# Antibody Fv variants against a bacterial predicted transcriptional regulator

The site on this target, a predicted transcriptional regulator from bacteria, poses a problem of mixed chemistry. Its helices and loops place aromatic rings among acidic and basic side chains, so a binder must cover nonpolar surface while accommodating charges of both signs. All structures here come from modelling, and their effects on binding are computed, not measured.

Target: MNDVTFNHYDSANYLKTEEDIAGYLEAVMEEAEDDPVCIARALGVVARARNMSQLARDVGMSRQGLDKALSGDSNPTLGTVLKVAHALGLRMVFVPQDAHAAK

Starting Fv: VH: EVQLVESGGGLVQPGGSLRLSCAASGFTFRIYFMNWVRQAPGKGLEWVGEIPPKSGTYTTHYAESVKGRFTISRDDSKNSLYLQMNSLKTEDTAVYYCARVPPGDIDFSSNKLNANPWGQGTTVTVSS VL: DIVMTQTPLSLSVTPGQPASISCKSSQSLLDSFGKSQLNWVLQKPGQSPQRLIYEASNRASGVPDRFSGSGSGTDFTLKISRVEAEDVGVYYCMQLYSPLTFGQGTKLEIK

In silico complex, binder last:
Amino acid sequence: MNDVTFNHYDSANYLKTEEDIAGYLEAVMEEAEDDPVCIARALGVVARARNMSQLARDVGMSRQGLDKALSGDSNPTLGTVLKVAHALGLRMVFVPQDAHAAK
Amino acid sequence: EVQLVESGGGLVQPGGSLRLSCAASGFTFRIYFMNWVRQAPGKGLEWVGEIPPKSGTYTTHYAESVKGRFTISRDDSKNSLYLQMNSLKTEDTAVYYCARVPPGDIDFSSNKLNANPWGQGTTVTVSS
Amino acid sequence: DIVMTQTPLSLSVTPGQPASISCKSSQSLLDSFGKSQLNWVLQKPGQSPQRLIYEASNRASGVPDRFSGSGSGTDFTLKISRVEAEDVGVYYCMQLYSPLTFGQGTKLEIK
Repeated sequence: MNDVTFNHYDSANYLKTEEDIAGYLEAVMEEAEDDPVCIARALGVVARARNMSQLARDVGMSRQGLDKALSGDSNPTLGTVLKVAHALGLRMVFVPQDAHAAK
Repeated sequence: EVQLVESGGGLVQPGGSLRLSCAASGFTFRIYFMNWVRQAPGKGLEWVGEIPPKSGTYTTHYAESVKGRFTISRDDSKNSLYLQMNSLKTEDTAVYYCARVPPGDIDFSSNKLNANPWGQGTTVTVSS
Repeated sequence: DIVMTQTPLSLSVTPGQPASISCKSSQSLLDSFGKSQLNWVLQKPGQSPQRLIYEASNRASGVPDRFSGSGSGTDFTLKISRVEAEDVGVYYCMQLYSPLTFGQGTKLEIK
């Protein structure tokens, strides 16, 4: 990861711990859970905070193919999303919406 | 509608203290980097400090001119940003603005992200 | 810190004529998505700053189309195709990395 300038606009520069990653994903889901572009980009941010090349090997994709899937310029399949999440050590769950959590 | 409203400015003597508040609404405050920026009379904009979203490794940062005297805090449950100013100097006289900066991974096509990121300002005058 | 250098610092323009303001950064402002994190901000007399342009070239909501931004990386330009009396004020470029830094400002006046 090249950290030449402190970049507010690339959250990967700030995700150093598993707690950071969990908090980041929770916040993205709260802000934009209806937006597959934002979700794909969020997984891409986490992948860059870890190791994109290693993630690509773990899910059986080329580095370029994984970049494209997580760029937000296309809709990745649910299968791709699940493989990426599992390789990042994440488990997808469905949680009932809280009637008190209206925005 | 996105709003940032600063308050708490006033007249204070050198060496005094003052606490500014910024009330935020209309966006998910807790994911934004929040900043204080000031403008002395007749001068340009000067960054004062920043507070990131909660993170295990990153903390507040301050301009050298205020380091050790000013403290930024936030209360995400109240959507509020604060600036505690101690040991005030005449050079601290300015209009103080709060400003938000979204994380770059959020799509700027959203109307929330396209809104004006500046508050209206609150005036601090440090004078004998 | 990223130094922002703005030219000219003062600009006097006949109404209806174009205006152009340059901003240069000491480091590239490109992010990992290929977007330049550069805003243009106008402060009209007696008002708070307001954003005109974000990501170097995108107009903020409600900003007239006579304002346009261009440039990438380190060199940026704000253009006003036909200056109107309401355009008077101070224009700042600012970059959005930490810490936020600003150009010195360009005061636009009508002659």

Numbering runs sequentially along each chain. Antibody residues are marked heavy or light, and all others belong to the target.

## Light S32R

Light S32R is predicted to be advantageous and becomes the running best. The serine in CDR-L1 only grazes target Arg48, whereas arginine lies against that residue and forms a salt bridge with Asp67. The new ion pair probably outweighs the repulsion between the two arginines.

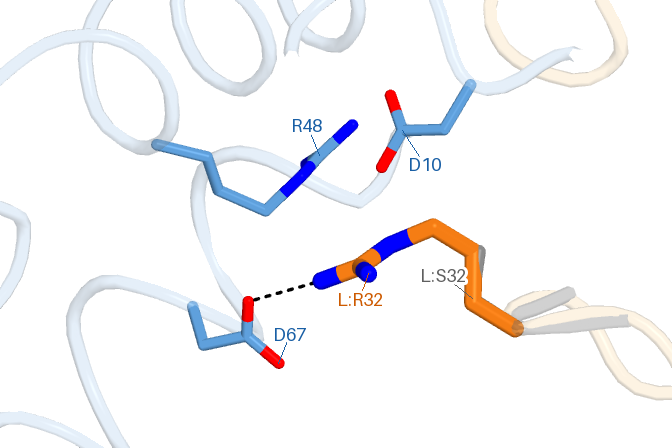
Light S32R near target Asp10, Arg48 and Asp67, with the old binder laid onto the new pose (old side chain gray, new orange, target residues blue). Here and below, any dashes link polar atoms that lie close in one sampled model; a bond that most other predictions lack is treated as absent in the text.

## Heavy G56Y/V101M and light Y97V

With heavy G56Y/V101M and light Y97V, the modelled interaction gets weaker. In the running best, the heavy Gly56 backbone hydrogen-bonds to target Asp20, heavy Val101 contacts Tyr9, and light Tyr97 covers Asn7 and His8. The mutant cannot be placed reliably, so the cause remains open.

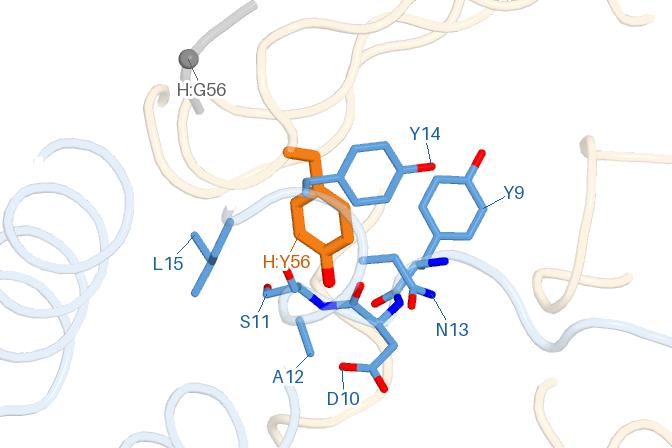
Heavy G56Y laid onto the earlier design's pose, beside target Tyr9 through Leu15.

## Heavy T28I/F33D/P52N

Heavy T28I/F33D/P52N is computed to be strongly unfavorable. Beforehand, heavy Thr28 hydrogen-bonds to target Glu31, heavy Phe33 rests against Tyr9 and Tyr14, and heavy Pro52 also meets Tyr14. The mutant's geometry is uncertain, but losing a hydroxyl and setting polar groups against the tyrosines could both contribute.

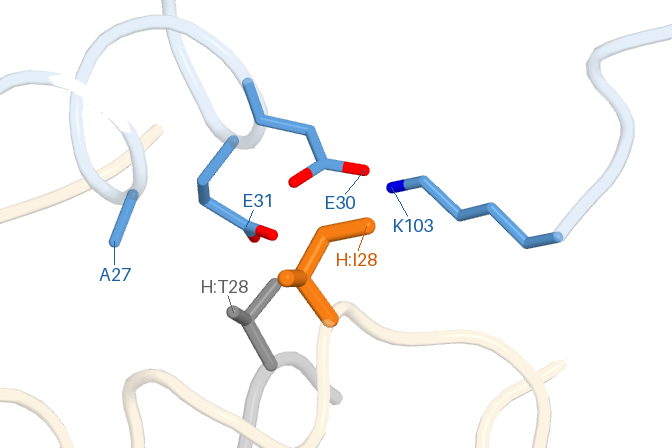
Heavy T28I with target Ala27, Glu30 and Glu31.

## Heavy D107R/F108Y/L113Y

The modelled interaction gets stronger with heavy D107R/F108Y/L113Y, and all three CDR-H3 mutations are carried forward. Heavy Asp107 only skims target Arg41, while its arginine replacement pairs with Asp35 and contacts Val37. Heavy Tyr108 gives up the phenylalanine's packing against Ala32 and Cys38, and heavy position 113 has no consistent partner in either form. The salt bridge is a plausible source of the gain, although no mutant isolates it.

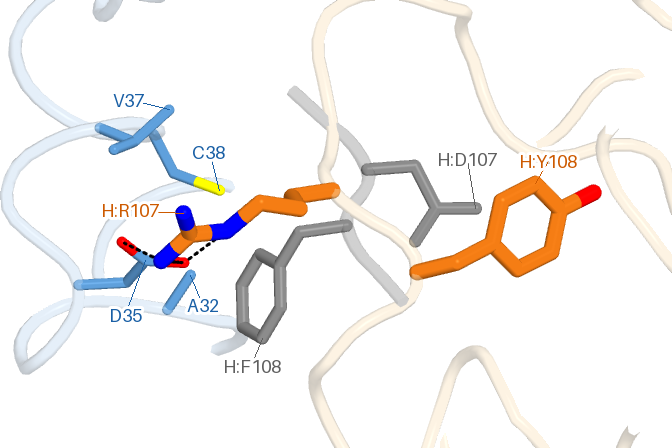
Heavy D107R/F108Y with target Ala32, Asp35, Val37 and Cys38.

## Heavy F33N

Heavy F33N is predicted to be damaging. The phenylalanine contacts target His8, Tyr9 and Tyr14, and modelling gives no dependable arrangement for the mutant. A small polar amide probably cannot replace a ring among these aromatic residues.

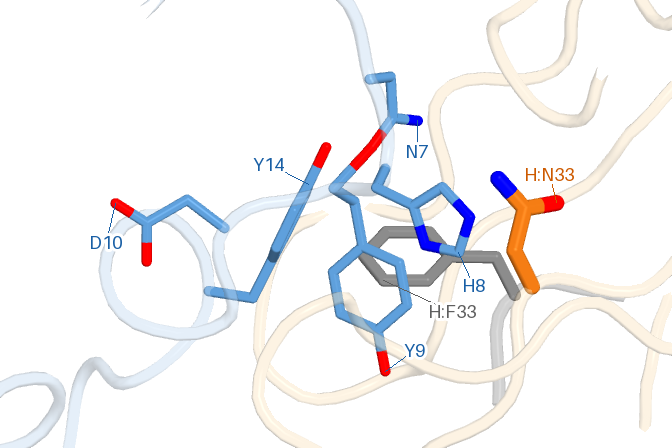
Heavy F33N with target His8, Tyr9 and Tyr14.

## Light P99L

Light P99L is computed to be strongly favorable and joins the running best. The proline in CDR-L3 makes no lasting contact, but leucine reaches target His8. The Fv shifts: heavy Ile31 gains Tyr24 and Val28, heavy Thr28 gains Glu30, and heavy Phe33 and light Ser98 release His8. The benefit may reflect both the added nonpolar contact and this reseating.

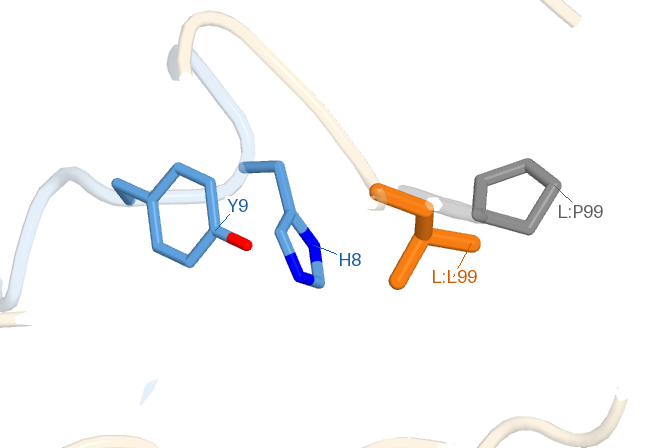
Light P99L with target His8 and Tyr9.

## Heavy Y32R

Heavy Y32R makes the modelled interaction much weaker. The tyrosine both hydrogen-bonds to target Glu31 and lies against it. Arginine offers a salt bridge instead, while neighboring CDR-H1 residues lose packing with Val28 and Glu30. The ring's fit appears to matter more here than complementary charge.

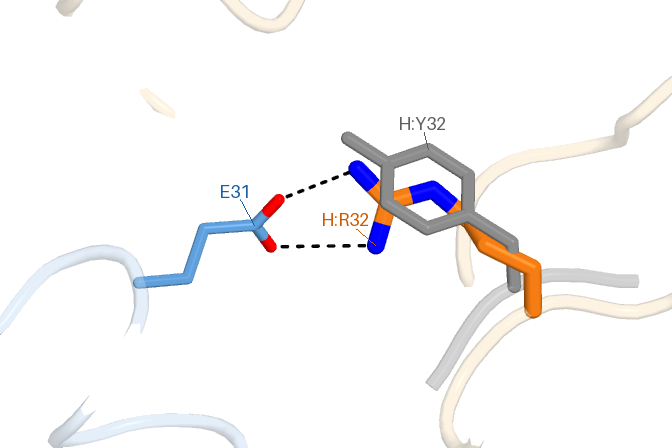
Heavy Y32R with target Glu31.

## Heavy G56E and light R32S/Y97L

Combining heavy G56E with light R32S/Y97L is computed to be unfavorable. Light Arg32, which in the running best pairs with both target Asp10 and Asp67, gives way to a serine that hardly reaches Asn7. Light Leu97 loses the tyrosine's packing and backbone hydrogen bond with Asn7, while heavy position 56 stays peripheral. Either light-chain loss could explain the result.

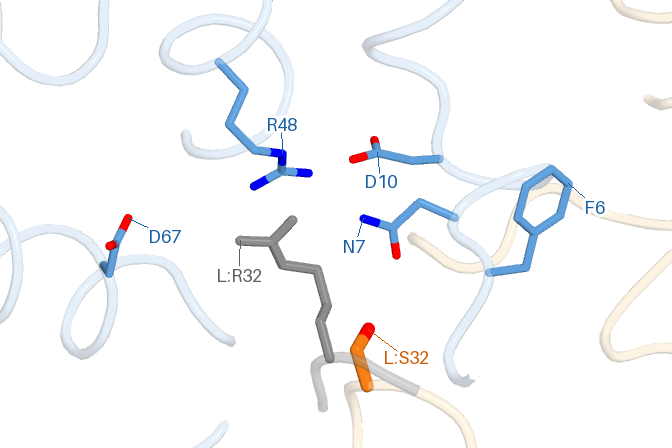
Light R32S with target Asn7, Asp10, Arg48 and Asp67.

## Heavy S55I/R107S and light R32Y

Heavy S55I/R107S with light R32Y is predicted to be severely damaging. Heavy Ile55 turns a marginal contact into packing against target Tyr14 and Leu15, and heavy position 107 trades its current partner, Tyr9, for Val37. Light Tyr32 contacts Phe6 and Arg48 and hydrogen-bonds to Asp67, but cannot form the arginine's salt bridges. The added packing seems not to repay the combined losses.

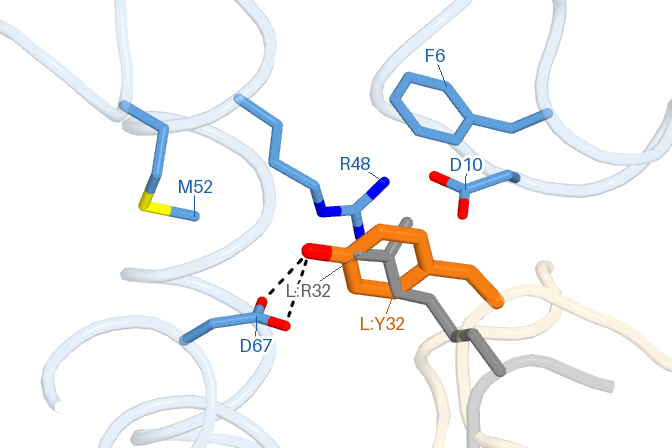
Light R32Y with target Phe6, Asp10, Arg48 and Asp67.

## Heavy T28Y/D105Y and light Y97Q

The modelled interaction gets far weaker with heavy T28Y/D105Y and light Y97Q. Heavy Asp105, despite lying near target Asp10, hydrogen-bonds to Ser11 and Tyr24; the bulkier tyrosine bonds to Asp10 and Arg48 instead. Heavy Tyr28 lacks the threonine's side-chain bond to Glu31, and light Gln97 exchanges Asn7 for a backbone bond with His8. The Fv also moves, and heavy Arg30 loses its salt bridge to Glu30, so no single cause can be assigned.

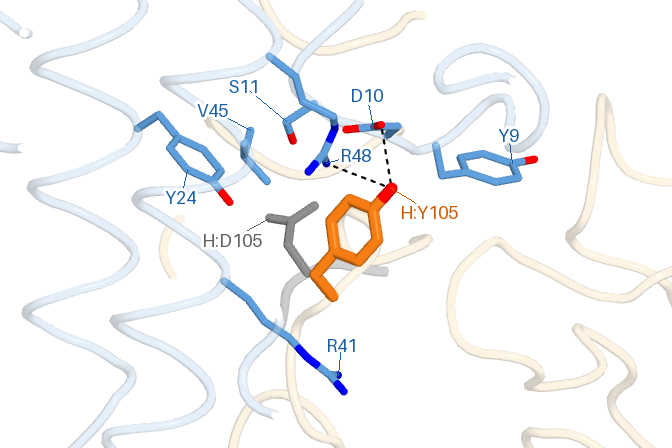
Heavy D105Y with target Asp10, Ser11, Tyr24 and Arg48.

## Heavy T28R/Y58D/R107T

Heavy T28R/Y58D/R107T is predicted to be damaging. Heavy Arg28 pairs with target Glu30, but the threonine's side-chain bond to Glu31 disappears, as does the salt bridge from heavy Arg30. Heavy Asp58 abandons the tyrosine's contact with Lys16, and heavy position 107 moves from Tyr9 to Asp35, Val37 and Cys38. The new ion pair may simply replace the old one, leaving other losses uncompensated.

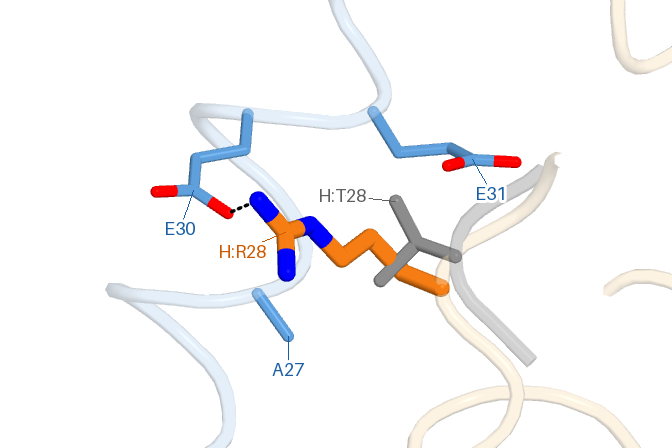
Heavy T28R with target Ala27, Glu30 and Glu31.

## Light Y97P

Light Y97P is computed to be highly unfavorable. Packing and a backbone hydrogen bond with target Asn7 give way to a contact with Phe6, the Fv shifts, and light Arg32 loses its salt bridge to Asp10. Proline's constrained backbone and missing amide hydrogen may disturb CDR-L3.

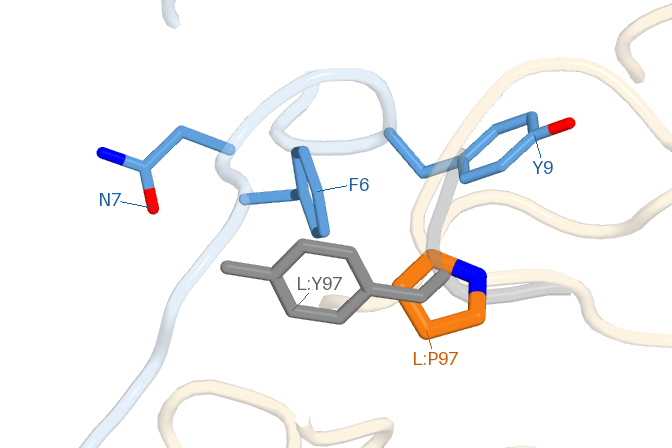
Light Y97P with target Phe6, Asn7 and Tyr9.

## Heavy I106P

With heavy I106P, the modelled interaction gets much weaker. Isoleucine sits against target Cys38, whereas proline meets Arg41. Heavy Ile31 also loses Tyr24 and Val28, which suggests that a change in CDR-H3 shape spreads across the interface.

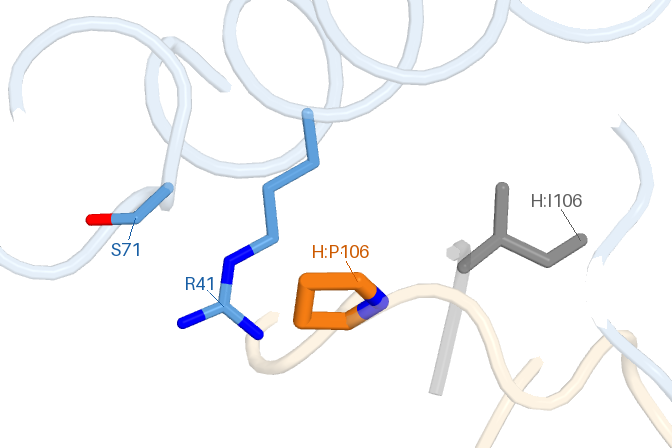
Heavy I106P near target Arg41 and Ser71, with the old binder laid onto the new pose.

## Heavy Y108N

Heavy Y108N is predicted to be tolerated, with essentially no change, and the running best keeps its tyrosine. The ring now leans on target Asp35, while asparagine hydrogen-bonds to that residue and contacts Val37. The exchange appears roughly even.

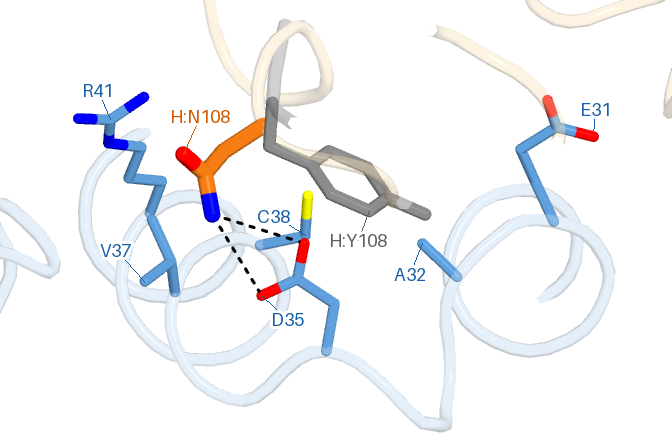
Heavy Y108N with target Asp35 and Val37.

## The overall best and the target's preferences

The best design carries heavy D107R/F108Y/L113Y and light S32R/P99L, and its modelled interaction is far stronger than that of the starting Fv.

Final Fv: VH: EVQLVESGGGLVQPGGSLRLSCAASGFTFRIYFMNWVRQAPGKGLEWVGEIPPKSGTYTTHYAESVKGRFTISRDDSKNSLYLQMNSLKTEDTAVYYCARVPPGDIRYSSNKYNANPWGQGTTVTVSS VL: DIVMTQTPLSLSVTPGQPASISCKSSQSLLDRFGKSQLNWVLQKPGQSPQRLIYEASNRASGVPDRFSGSGSGTDFTLKISRVEAEDVGVYYCMQLYSLLTFGQGTKLEIK

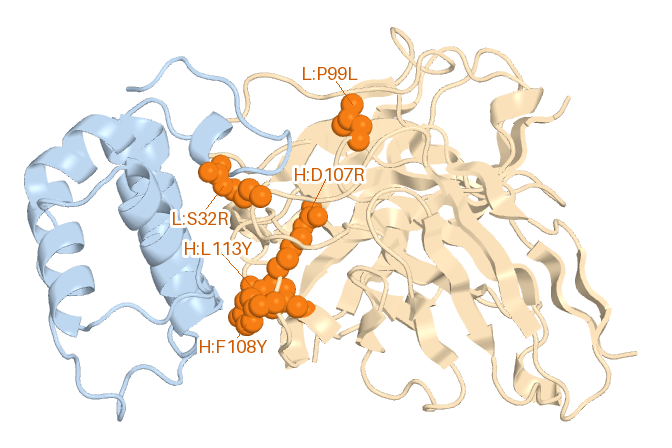
The final complex, with the target pale blue, the binder pale orange and side chains that differ from the start as orange spheres.

In the light chain, the predictions favor leucine at position 99 against target His8, arginine at 32 within reach of target Asp10 and Asp67, and tyrosine at 97 along target Asn7. They also favor an aromatic heavy Phe33 against Tyr9 and Tyr14, a hydrogen-bonding ring at heavy Tyr32 beside Glu31, and an aliphatic heavy Ile106 on Cys38. Support for the small polar heavy Thr28 and Asp105, and for heavy Arg107, is less direct because it comes from combined mutations. Heavy position 108 accepts tyrosine or asparagine.

The predictions argue against proline at light 97 or heavy 106, small polar residues at heavy 33, and trading the fitted ring of heavy Tyr32 for a salt bridge.